Substitutions in an antibody Fv against a cytochrome c

The target is cytochrome c from a Verrucomicrobiota bacterium, possibly one domain of the protein.

Target sequence: MMLRWQVTESVLLMALILGSCSKPREDSASTAGEPTTHAGETIFQTRCFVCHGREGQGNGPASTGLGAPVRDLTSPSWQDSASDETIRSVIRNGAQAVGGSAAMTPNRDLSDGQVESLVRYIRTLRRR

Starting Fv, numbered sequentially along each chain: VH: DVQLQESGPGLVKPSQSLSLTCSVTGYSISGHYPWNWIRQFPGNKLEWMGYIFSGGFTGYNPSLKNRVSITRDTSKNQFFLKLNSVTAEDTARYYCTREFGISGYWGQGTLVTVSA VL: DIVMTQSQKFMSTSVGDRVSITCKASQNVKKFVAWYQQKPGQSPKLLIYSASNRFTGVPDRFTGSGSGTDFTLTINNMKSEDLADYFCQQQRDVPYTFGAGTKLELK

Backbone model:
């Protein structure tokens, strides 16, 4: 069941330990039997990739204009040290709330389920 | 619902600048999505021109590098295309879109003819 | 620049058919390909992103497949309203290049 959920608003403040851009929109409509990771992938590939890159390497097309390096989400050391709770908080509240860059702004328009799906998708980006 | 509408002169003389406006309703352009310009030439070829993103960051197609600029006015919820030194080869229908690389929302497009 | 090649400029089809439109990338673009539909006098409309994900509101008779360099848009049970131009676009690397399009025509 798709929940009707409005898109929205922005706050211009930023991410994480070191600069990044955000954000998501809501949903993709299509489901093909991969319910939760699919929603997170859709959010990532519609808004987060602009800074983080298609594969999360911190090499997105806007990454060079931020004045600070963008987090490489594929890094095993970062993946292993970052808790799911920290990732959820940075997604919802922006990175400045945890001492990171104001370039990664809050994504308060995302539902709890969307944030969880995005966290799960981010975990799939880990390089081995 | 997000709607985009292009506006601007339909005829531009060679060597001058083409200037277009995209007016956006239903979502703030200072929000979380890139805002793009894409053009379609006679013969239907599509070309991504560039974007403006949260914080005013821009990125451009290298083939247009020194000629294109994209700016915005968040108080009017508008973003703009400027293309300098135009030739007849810049004759195209110009679209504004939301969502970088995943352009789910498109304006109607505006035809710009470059002719003496 | 990554070249996206749609080798079939035109395809003849009939209502009810299964139609497959192909697109080949000159370099590995992984899954980062979108498909668009455009009817005369209209703007392009996003159908598929990330190779296989349908955009909101797109009927499930449209499916996308492929990765790497070879991509396919399939229309099952073709309807008269599906007669249009179809474009692929790679979305991996700037500039985000489009194929030249495939026009679907009625037999």
């Amino acid at each position: 069941m798709m929940l009707r959920w409005q898109v929205t608003e922005s706050v211009l403040l930023m991410a994480l330990i070191l600069g990044s851009c955000s954000k998501p929109r809501e949903d993709s409509a299509s489901t093909a039997g991969e319910p939760t990771t699919h929603a997170g992938e859709t959010i990532f590939q519609t808004r987060c990739f602009v800074c983080h890159g298609r594969e999360g390497q911190g090499n997105g097309p806007a990454s060079t204009g931020l004045g600070a390096p963008v987090r490489d989400l594929t890094s095993p050391s970062w993946q292993d040290s970052a808790s799911d709770e920290t990732i959820r908080s940075v997604i919802r509240n922006g990175a400045q709330a945890v001492g990171g860059s104001a370039a990664m702004t809050p994504n308060r328009d995302l539902s709890d389920g969307q944030v969880e799906s995005l966290v799960r998708y981010i975990r799939t980006l880990r390089r081995r | 619902d997000v709607q985009l509408q292009e506006s601007g002169p339909g005829l531009v003389k060679p060597s001058q600048s083409l200037s277009l406006t995209c007016s956006v309703t239903g979502y703030s352009i200072s929000g979380h999505y890139p805002w793009n310009w894409i053009r379609q030439f006679p013969g239907n070829k599509l070309e991504w021109m560039g974007y403006i993103f949260s914080g005013g960051f821009t990125g451009y197609n290298p083939s247009l590098k020194n000629r294109v600029s994209i700016t915005r006015d968040t108080s009017k919820n508008q973003f703009f295309l400027k293309l300098n030194s135009v030739t007849a080869e810049d004759t195209a229908r110009y679209y504004c879109t939301r969502e970088f690389g995943i352009s789910g929302y498109w304006g109607q497009g505006t035809l710009v003819t470059v002719s003496a | 620049d990554i070249v996206m090649t749609q080798s079939q400029k035109f395809m003849s089809t009939s209502v009810g058919d299964r139609v497959s439109i192909t697109c080949k990338a000159s370099q590995n673009v992984k899954k980062f390909v979108a498909w668009y539909q455009q009817k005369p006098g209209q703007s392009p409309k996003l159908l598929i992103y990330s190779a296989s994900n349908r955009f909101t509101g797109v009927p499930d008779r449209f499916t996308g497949s492929g990765s790497g360099t070879d991509f396919t848009l399939t229309i099952n049970n073709m309807k008269s309203e599906d007669l249009a131009d179809y474009f692929c676009q790679q979305q991996r690397d700037v500039p985000y290049t489009f194929g030249a399009g495939t026009k679907l025509e009625l037999k």

All structures and binding effects here are predicted by computation, not measured in a laboratory.

1. The first mutant is VH Ser30Lys/Phe53Ile/Gly101Asp with VL Phe32Ser. In the starting Fv, our initial reference, VH Phe53 contacts target Val50 and VL Phe32 contacts target Arg54 and Glu55, while the other positions make no lasting contact. Predicted affinity falls sharply, and no reliable pose emerges. Removing both aromatic rings may cost too much contact surface, but no single substitution can be blamed.

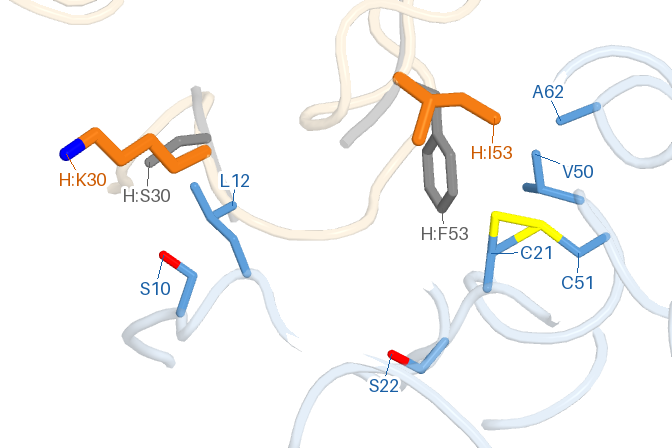
VH Phe53Ile and Ser30Lys are overlaid on the reference pose near target Val50 and Cys51, with old side chains gray, new ones orange and target residues blue. The close-ups each come from a single predicted structure, whose polar contacts are dashed; some don't hold up in repeat predictions, and the text doesn't count them.

2. Next comes VH Tyr27Ile/Ser28Glu/Tyr33Val/Phe100Tyr. Tyr33 lies against target Pro24, Thr46 and Arg47 and hydrogen-bonds to Arg47, Phe100 meets target Phe49, and the other positions have no stable contact. Predicted affinity is much lower, with an uncertain binding mode. Valine lacks tyrosine's reach and hydroxyl, so Tyr33Val is a plausible but unisolated cause.

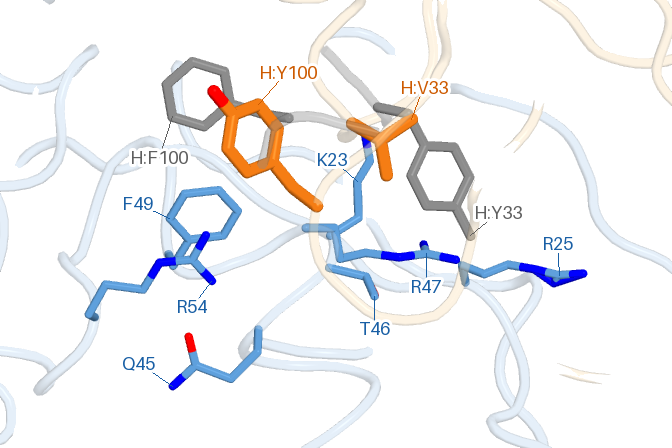
VH Tyr33Val and Phe100Tyr are overlaid on the reference pose beside target Thr46, Arg47 and Phe49.

3. This mutant combines VH Ser30Asn/Arg98Trp with VL Arg54Leu/Val94Ala. Of these positions, only VL Val94 reaches the target, grazing Pro61. The predicted effect is neutral, so the reference stays. The pose shifts and VH Pro34 picks up target Phe49, but none of the new residues engages the target, which probably explains the indifference.

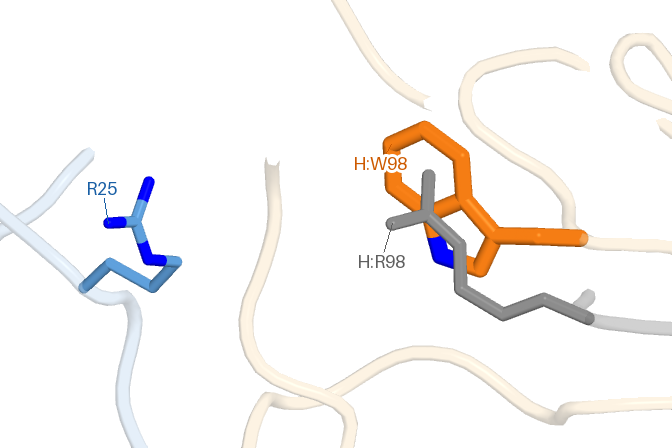
VH Arg98Trp is shown with target Arg25.

4. VL Gln91Asp alters a CDR-L3 residue whose backbone hydrogen-bonds to target Arg54. Predicted affinity falls, and the substitution is set aside. Aspartate looks like a natural partner for arginine, but without a dependable pose the contacts cannot explain its cost in this background.

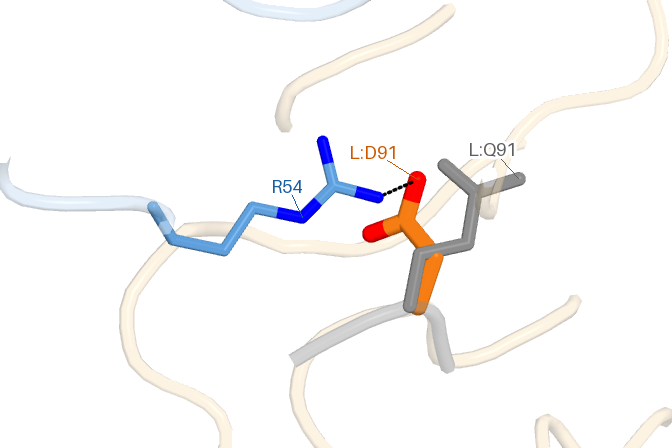
VL Gln91Asp is shown with target Arg54.

5. VH Phe57Ile replaces a CDR-H2 ring resting on target Gly65 and Leu66. Predicted affinity rises, making this the reference. Ile57 contacts target Ala62 instead, suggesting that a compact, branched side chain fits this loop better than a flat ring.

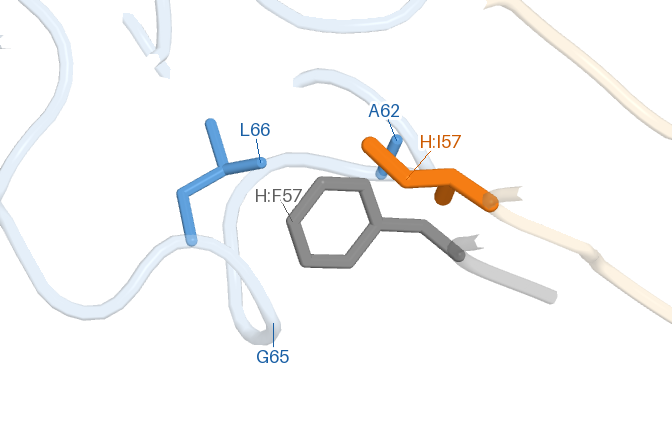
VH Phe57Ile is shown with target Ala62, Gly65 and Leu66.

6. VL Asn53Arg lengthens a CDR-L2 residue that just brushes target His38 and Glu41. Predicted affinity holds steady, and Asn53 stays. In a shifted pose, the arginine hydrogen-bonds to His38 and forms a salt bridge with Glu41. These interactions may only repay the cost of stripping water from charged groups.

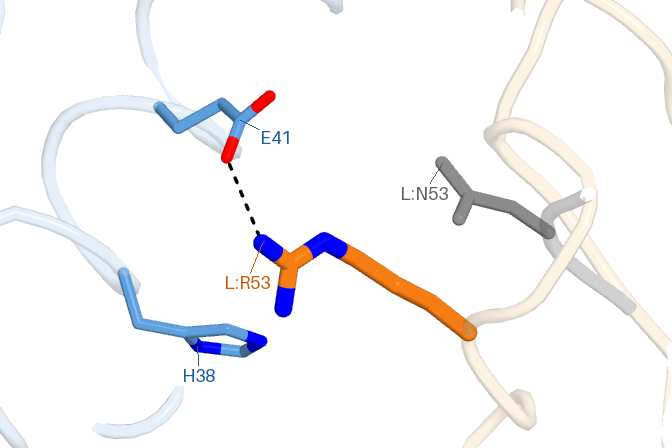
VL Asn53Arg is shown with target His38 and Glu41.

7. VH Tyr27Leu changes a CDR-H1 residue in marginal contact with target Arg47 and Asp109. The predicted effect is negligible, so it is not kept. As the pose moves, Leu27 meets target Asp27 while VH Glu99 loses target Thr46, perhaps an even trade.

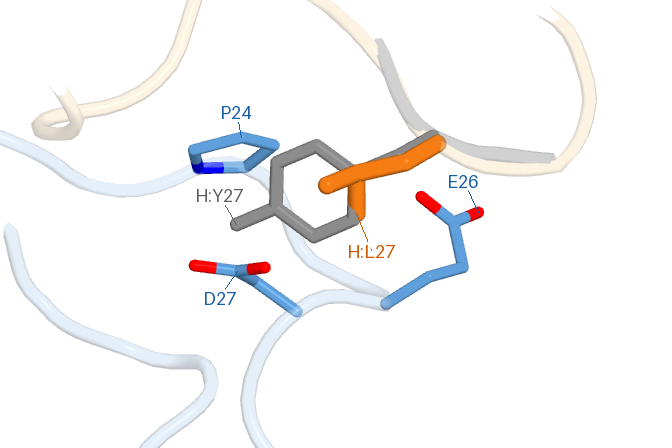
VH Tyr27Leu is shown near target Pro24, Glu26 and Asp27, with the old binder overlaid on the new pose.

8. VH Tyr27Gly removes the same side chain altogether, along with its light touch on target Arg47 and Asp109. Predicted affinity is about the same, and the reference stands. The pose shifts and glycine makes no steady contact. Since tyrosine, leucine and glycine perform alike, this position apparently contributes little.

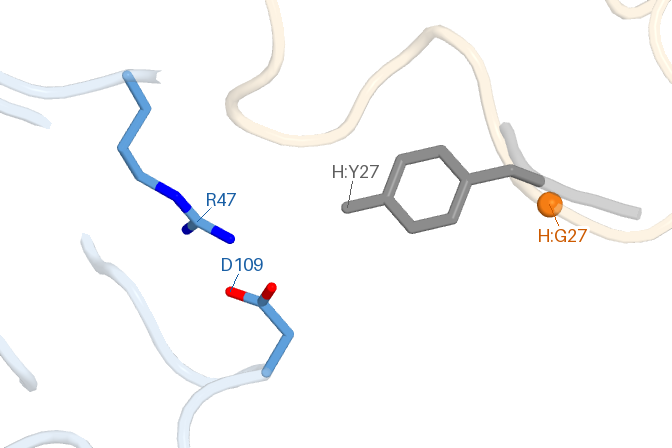
VH Tyr27Gly is shown with target Arg47 and Asp109.

9. VL Phe32Tyr adds a hydroxyl to the CDR-L1 ring that now contacts target Gln45 and Arg54. Predicted affinity hardly moves, so Phe32 remains. In an adjusted pose, tyrosine stays against Arg54 and hydrogen-bonds to its backbone but loses Gln45, which may cancel the gain.

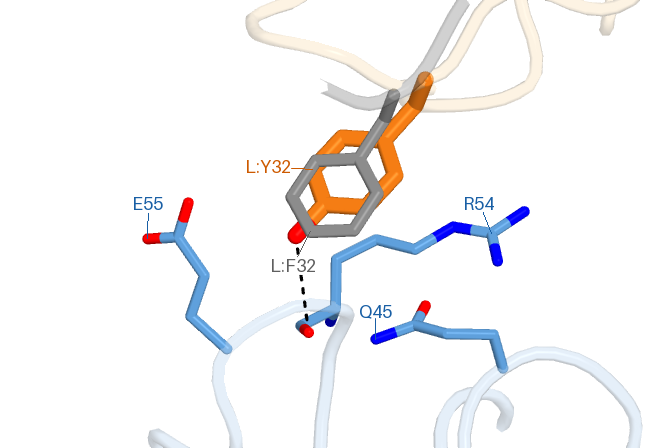
VL Phe32Tyr is shown with target Gln45, Arg54 and Glu55.

10. VH Gly59Val adds a side chain at a CDR-H2 position with no stable target contact. The predicted effect is positive, and this becomes the reference. Val59 settles against target Pro61 and Ala62, probably covering unused nonpolar surface. The pose also shifts: VH Ile102 gains target Thr42, VH Glu99 and Ile102 lose contact with target Thr46, and VH Pro34 leaves target Val50.

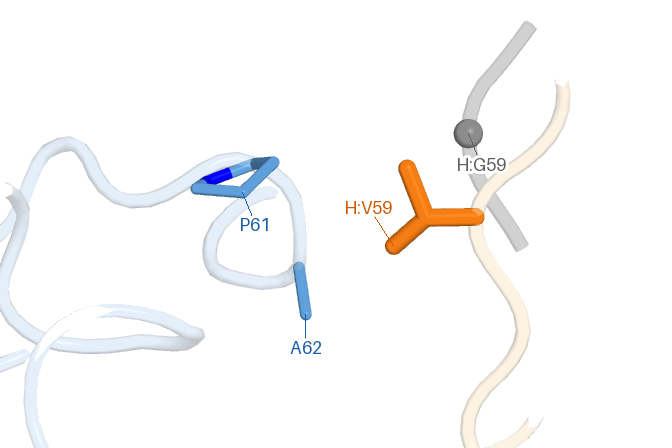
VH Gly59Val is shown with target Pro61 and Ala62.

11. VH Tyr51Phe takes the hydroxyl off a CDR-H2 ring touching target Val50. Predicted affinity is higher, and the substitution is carried forward. Phe51 keeps Val50, while VL Val94 loses target Pro61. No added contact explains the gain. The hydroxyl hydrogen-bonded to the Pro61 backbone in the starting Fv but no longer did before this substitution, so it may have become a liability in nonpolar surroundings.

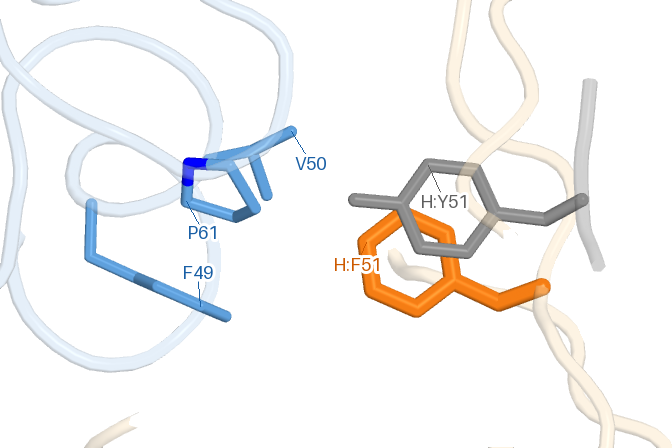
VH Tyr51Phe is shown with target Phe49, Val50 and Pro61.

12. Here VH Ser54Ala joins VL Asn53Tyr/Phe55Tyr/Asp93Tyr. VH Ser54 hydrogen-bonds to target Ser20, and the VL positions have no persistent contact. Predicted affinity is essentially unchanged, and none is adopted. The pose shifts, the Ser20 bond disappears, and VL Tyr53 contacts target His38 and hydrogen-bonds to target Glu41. The other tyrosines find no partner. Gain and loss may offset, though arginine at VL 53 also reached this patch without benefit.

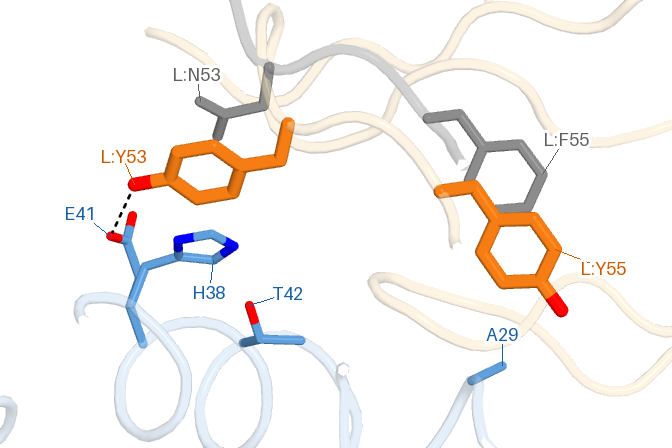
VL Asn53Tyr and Phe55Tyr are shown with target Ala29, His38, Glu41 and Thr42.

13. This mutant pairs VH His32Lys/Glu99Met/Ser103Asp with VL Gln91Asp. VH His32 contacts target Ser20 and Arg47, VL Gln91 has its backbone bond to target Arg54, and the other positions lack steady contacts. Predicted affinity rises, and the whole set enters the reference.

In the shifted pose, VH Lys32 hydrogen-bonds to the target Thr105 backbone and touches target Asn107. VH Asp103 meets target Thr46, while VH Met99 contacts nothing on the target. VL Asp91 keeps the backbone bond and adds a salt bridge to Arg54. VH Tyr33 regains target Arg47 as VH Phe53 loses it, and VH Pro34 returns to target Val50. Better polar pairing may be responsible, but the credit cannot be divided. Asp91 alone lowered predicted affinity in mutant 4, so either its effect depends on context or its companions outweigh it.

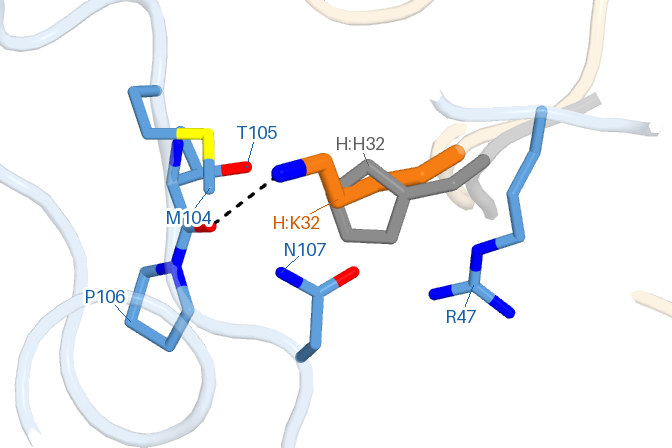
VH His32Lys is shown near target Arg47, Thr105 and Asn107, with the old binder overlaid on the new pose.

14. VH Ile102Val shortens a CDR-H3 residue that contacts target Thr42 and hydrogen-bonds through its backbone to target Thr46. The predicted effect is neutral, and Ile102 stays. Valine preserves both interactions, so the extra carbon seems dispensable. Elsewhere, the VH Lys32 backbone bonds to target Arg47 and VH Phe51 loses target Pro61.

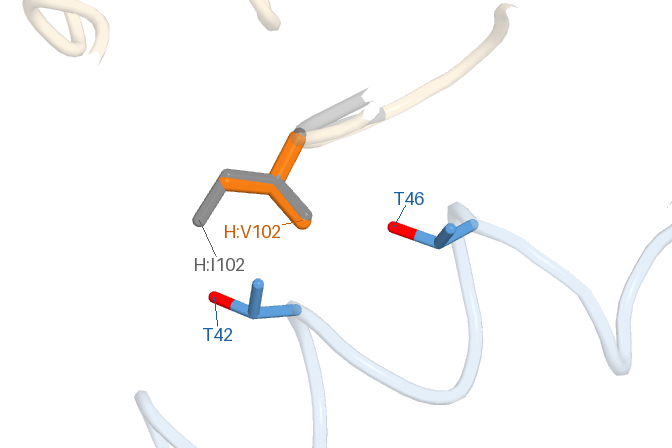
VH Ile102Val is shown with target Thr42 and Thr46.

15. VL Lys30Arg swaps a CDR-L1 residue salt-bridged to target Glu55. Predicted affinity stays level, leaving the reference in place. Arginine keeps the bridge, although VH Phe51 loses target Pro61. Either long, positive side chain appears to serve.

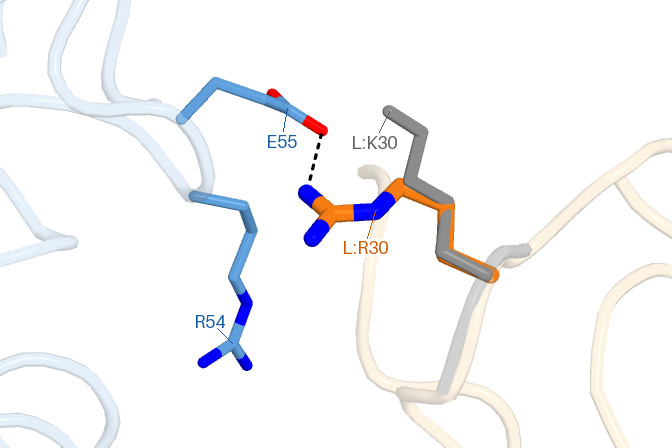
VL Lys30Arg is shown with target Arg54 and Glu55.

16. VH Phe53Val shrinks the CDR-H2 residue covering target Val50 and Cys51. Predicted affinity is similar, and Phe53 is retained. Valine only skims target Val50 and Ala62, while VH Lys32 gains target Arg47 and VH Phe51 loses target Pro61. The ring seems nonessential here, a further reason not to pin mutant 1 on Phe53Ile.

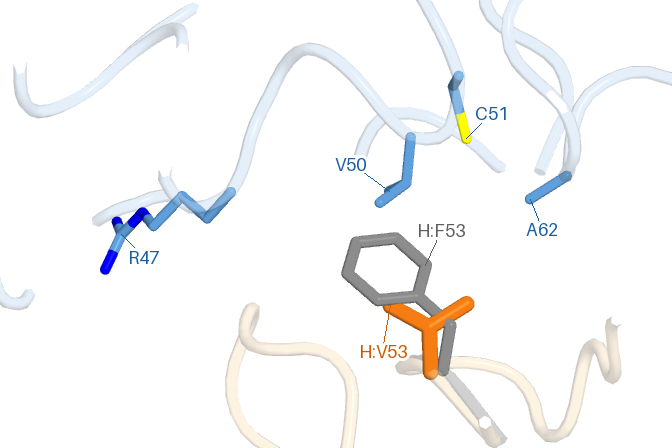
VH Phe53Val is shown with target Arg47, Val50, Cys51 and Ala62.

The best design is mutant 13, carrying VH His32Lys/Tyr51Phe/Phe57Ile/Gly59Val/Glu99Met/Ser103Asp and VL Gln91Asp. Its predicted affinity is far higher than the starting Fv's, and its interface is modelled with confidence.

Final sequence: VH: DVQLQESGPGLVKPSQSLSLTCSVTGYSISGKYPWNWIRQFPGNKLEWMGFIFSGGITVYNPSLKNRVSITRDTSKNQFFLKLNSVTAEDTARYYCTRMFGIDGYWGQGTLVTVSA VL: DIVMTQSQKFMSTSVGDRVSITCKASQNVKKFVAWYQQKPGQSPKLLIYSASNRFTGVPDRFTGSGSGTDFTLTINNMKSEDLADYFCQQDRDVPYTFGAGTKLELK

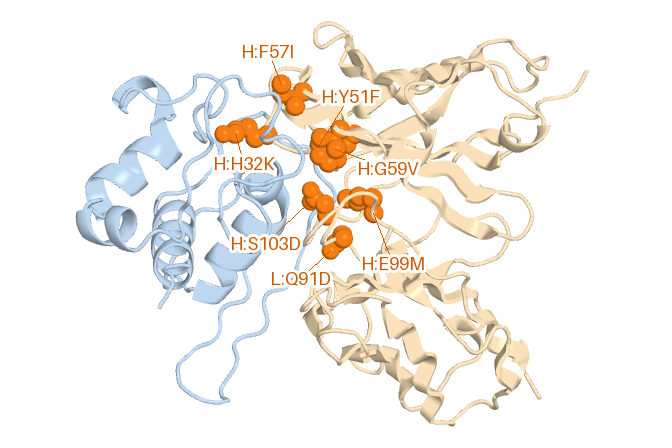
The final complex shows the target in pale blue, the Fv in pale orange and the side chains that differ from the start as orange spheres.

The predictions most clearly favor nonpolar side chains facing target Val50 and the Pro61 to Leu66 loop: phenylalanine at VH 51, isoleucine at VH 57 and valine at VH 59. Along the target helix, the favored design has VH Tyr33 on Thr46 and Arg47, VH Phe100 on Phe49, and isoleucine or valine at VH 102 on Thr42.

Its polar contacts pair positive VL residues 30 and 92 with target Glu55, and VL Lys31 with target Glu41. Either phenylalanine or tyrosine at VL 32 suits target Arg54. VH Lys32, VH Met99, VH Asp103 and VL Asp91 are supported only as a set.

The predictions argue against adding VL Asp91 alone to the starting Fv, and against combined substitutions that remove contacting rings such as VH Tyr33 or VL Phe32. They show little reward for varying VH 27 or adding contacts at VL 53.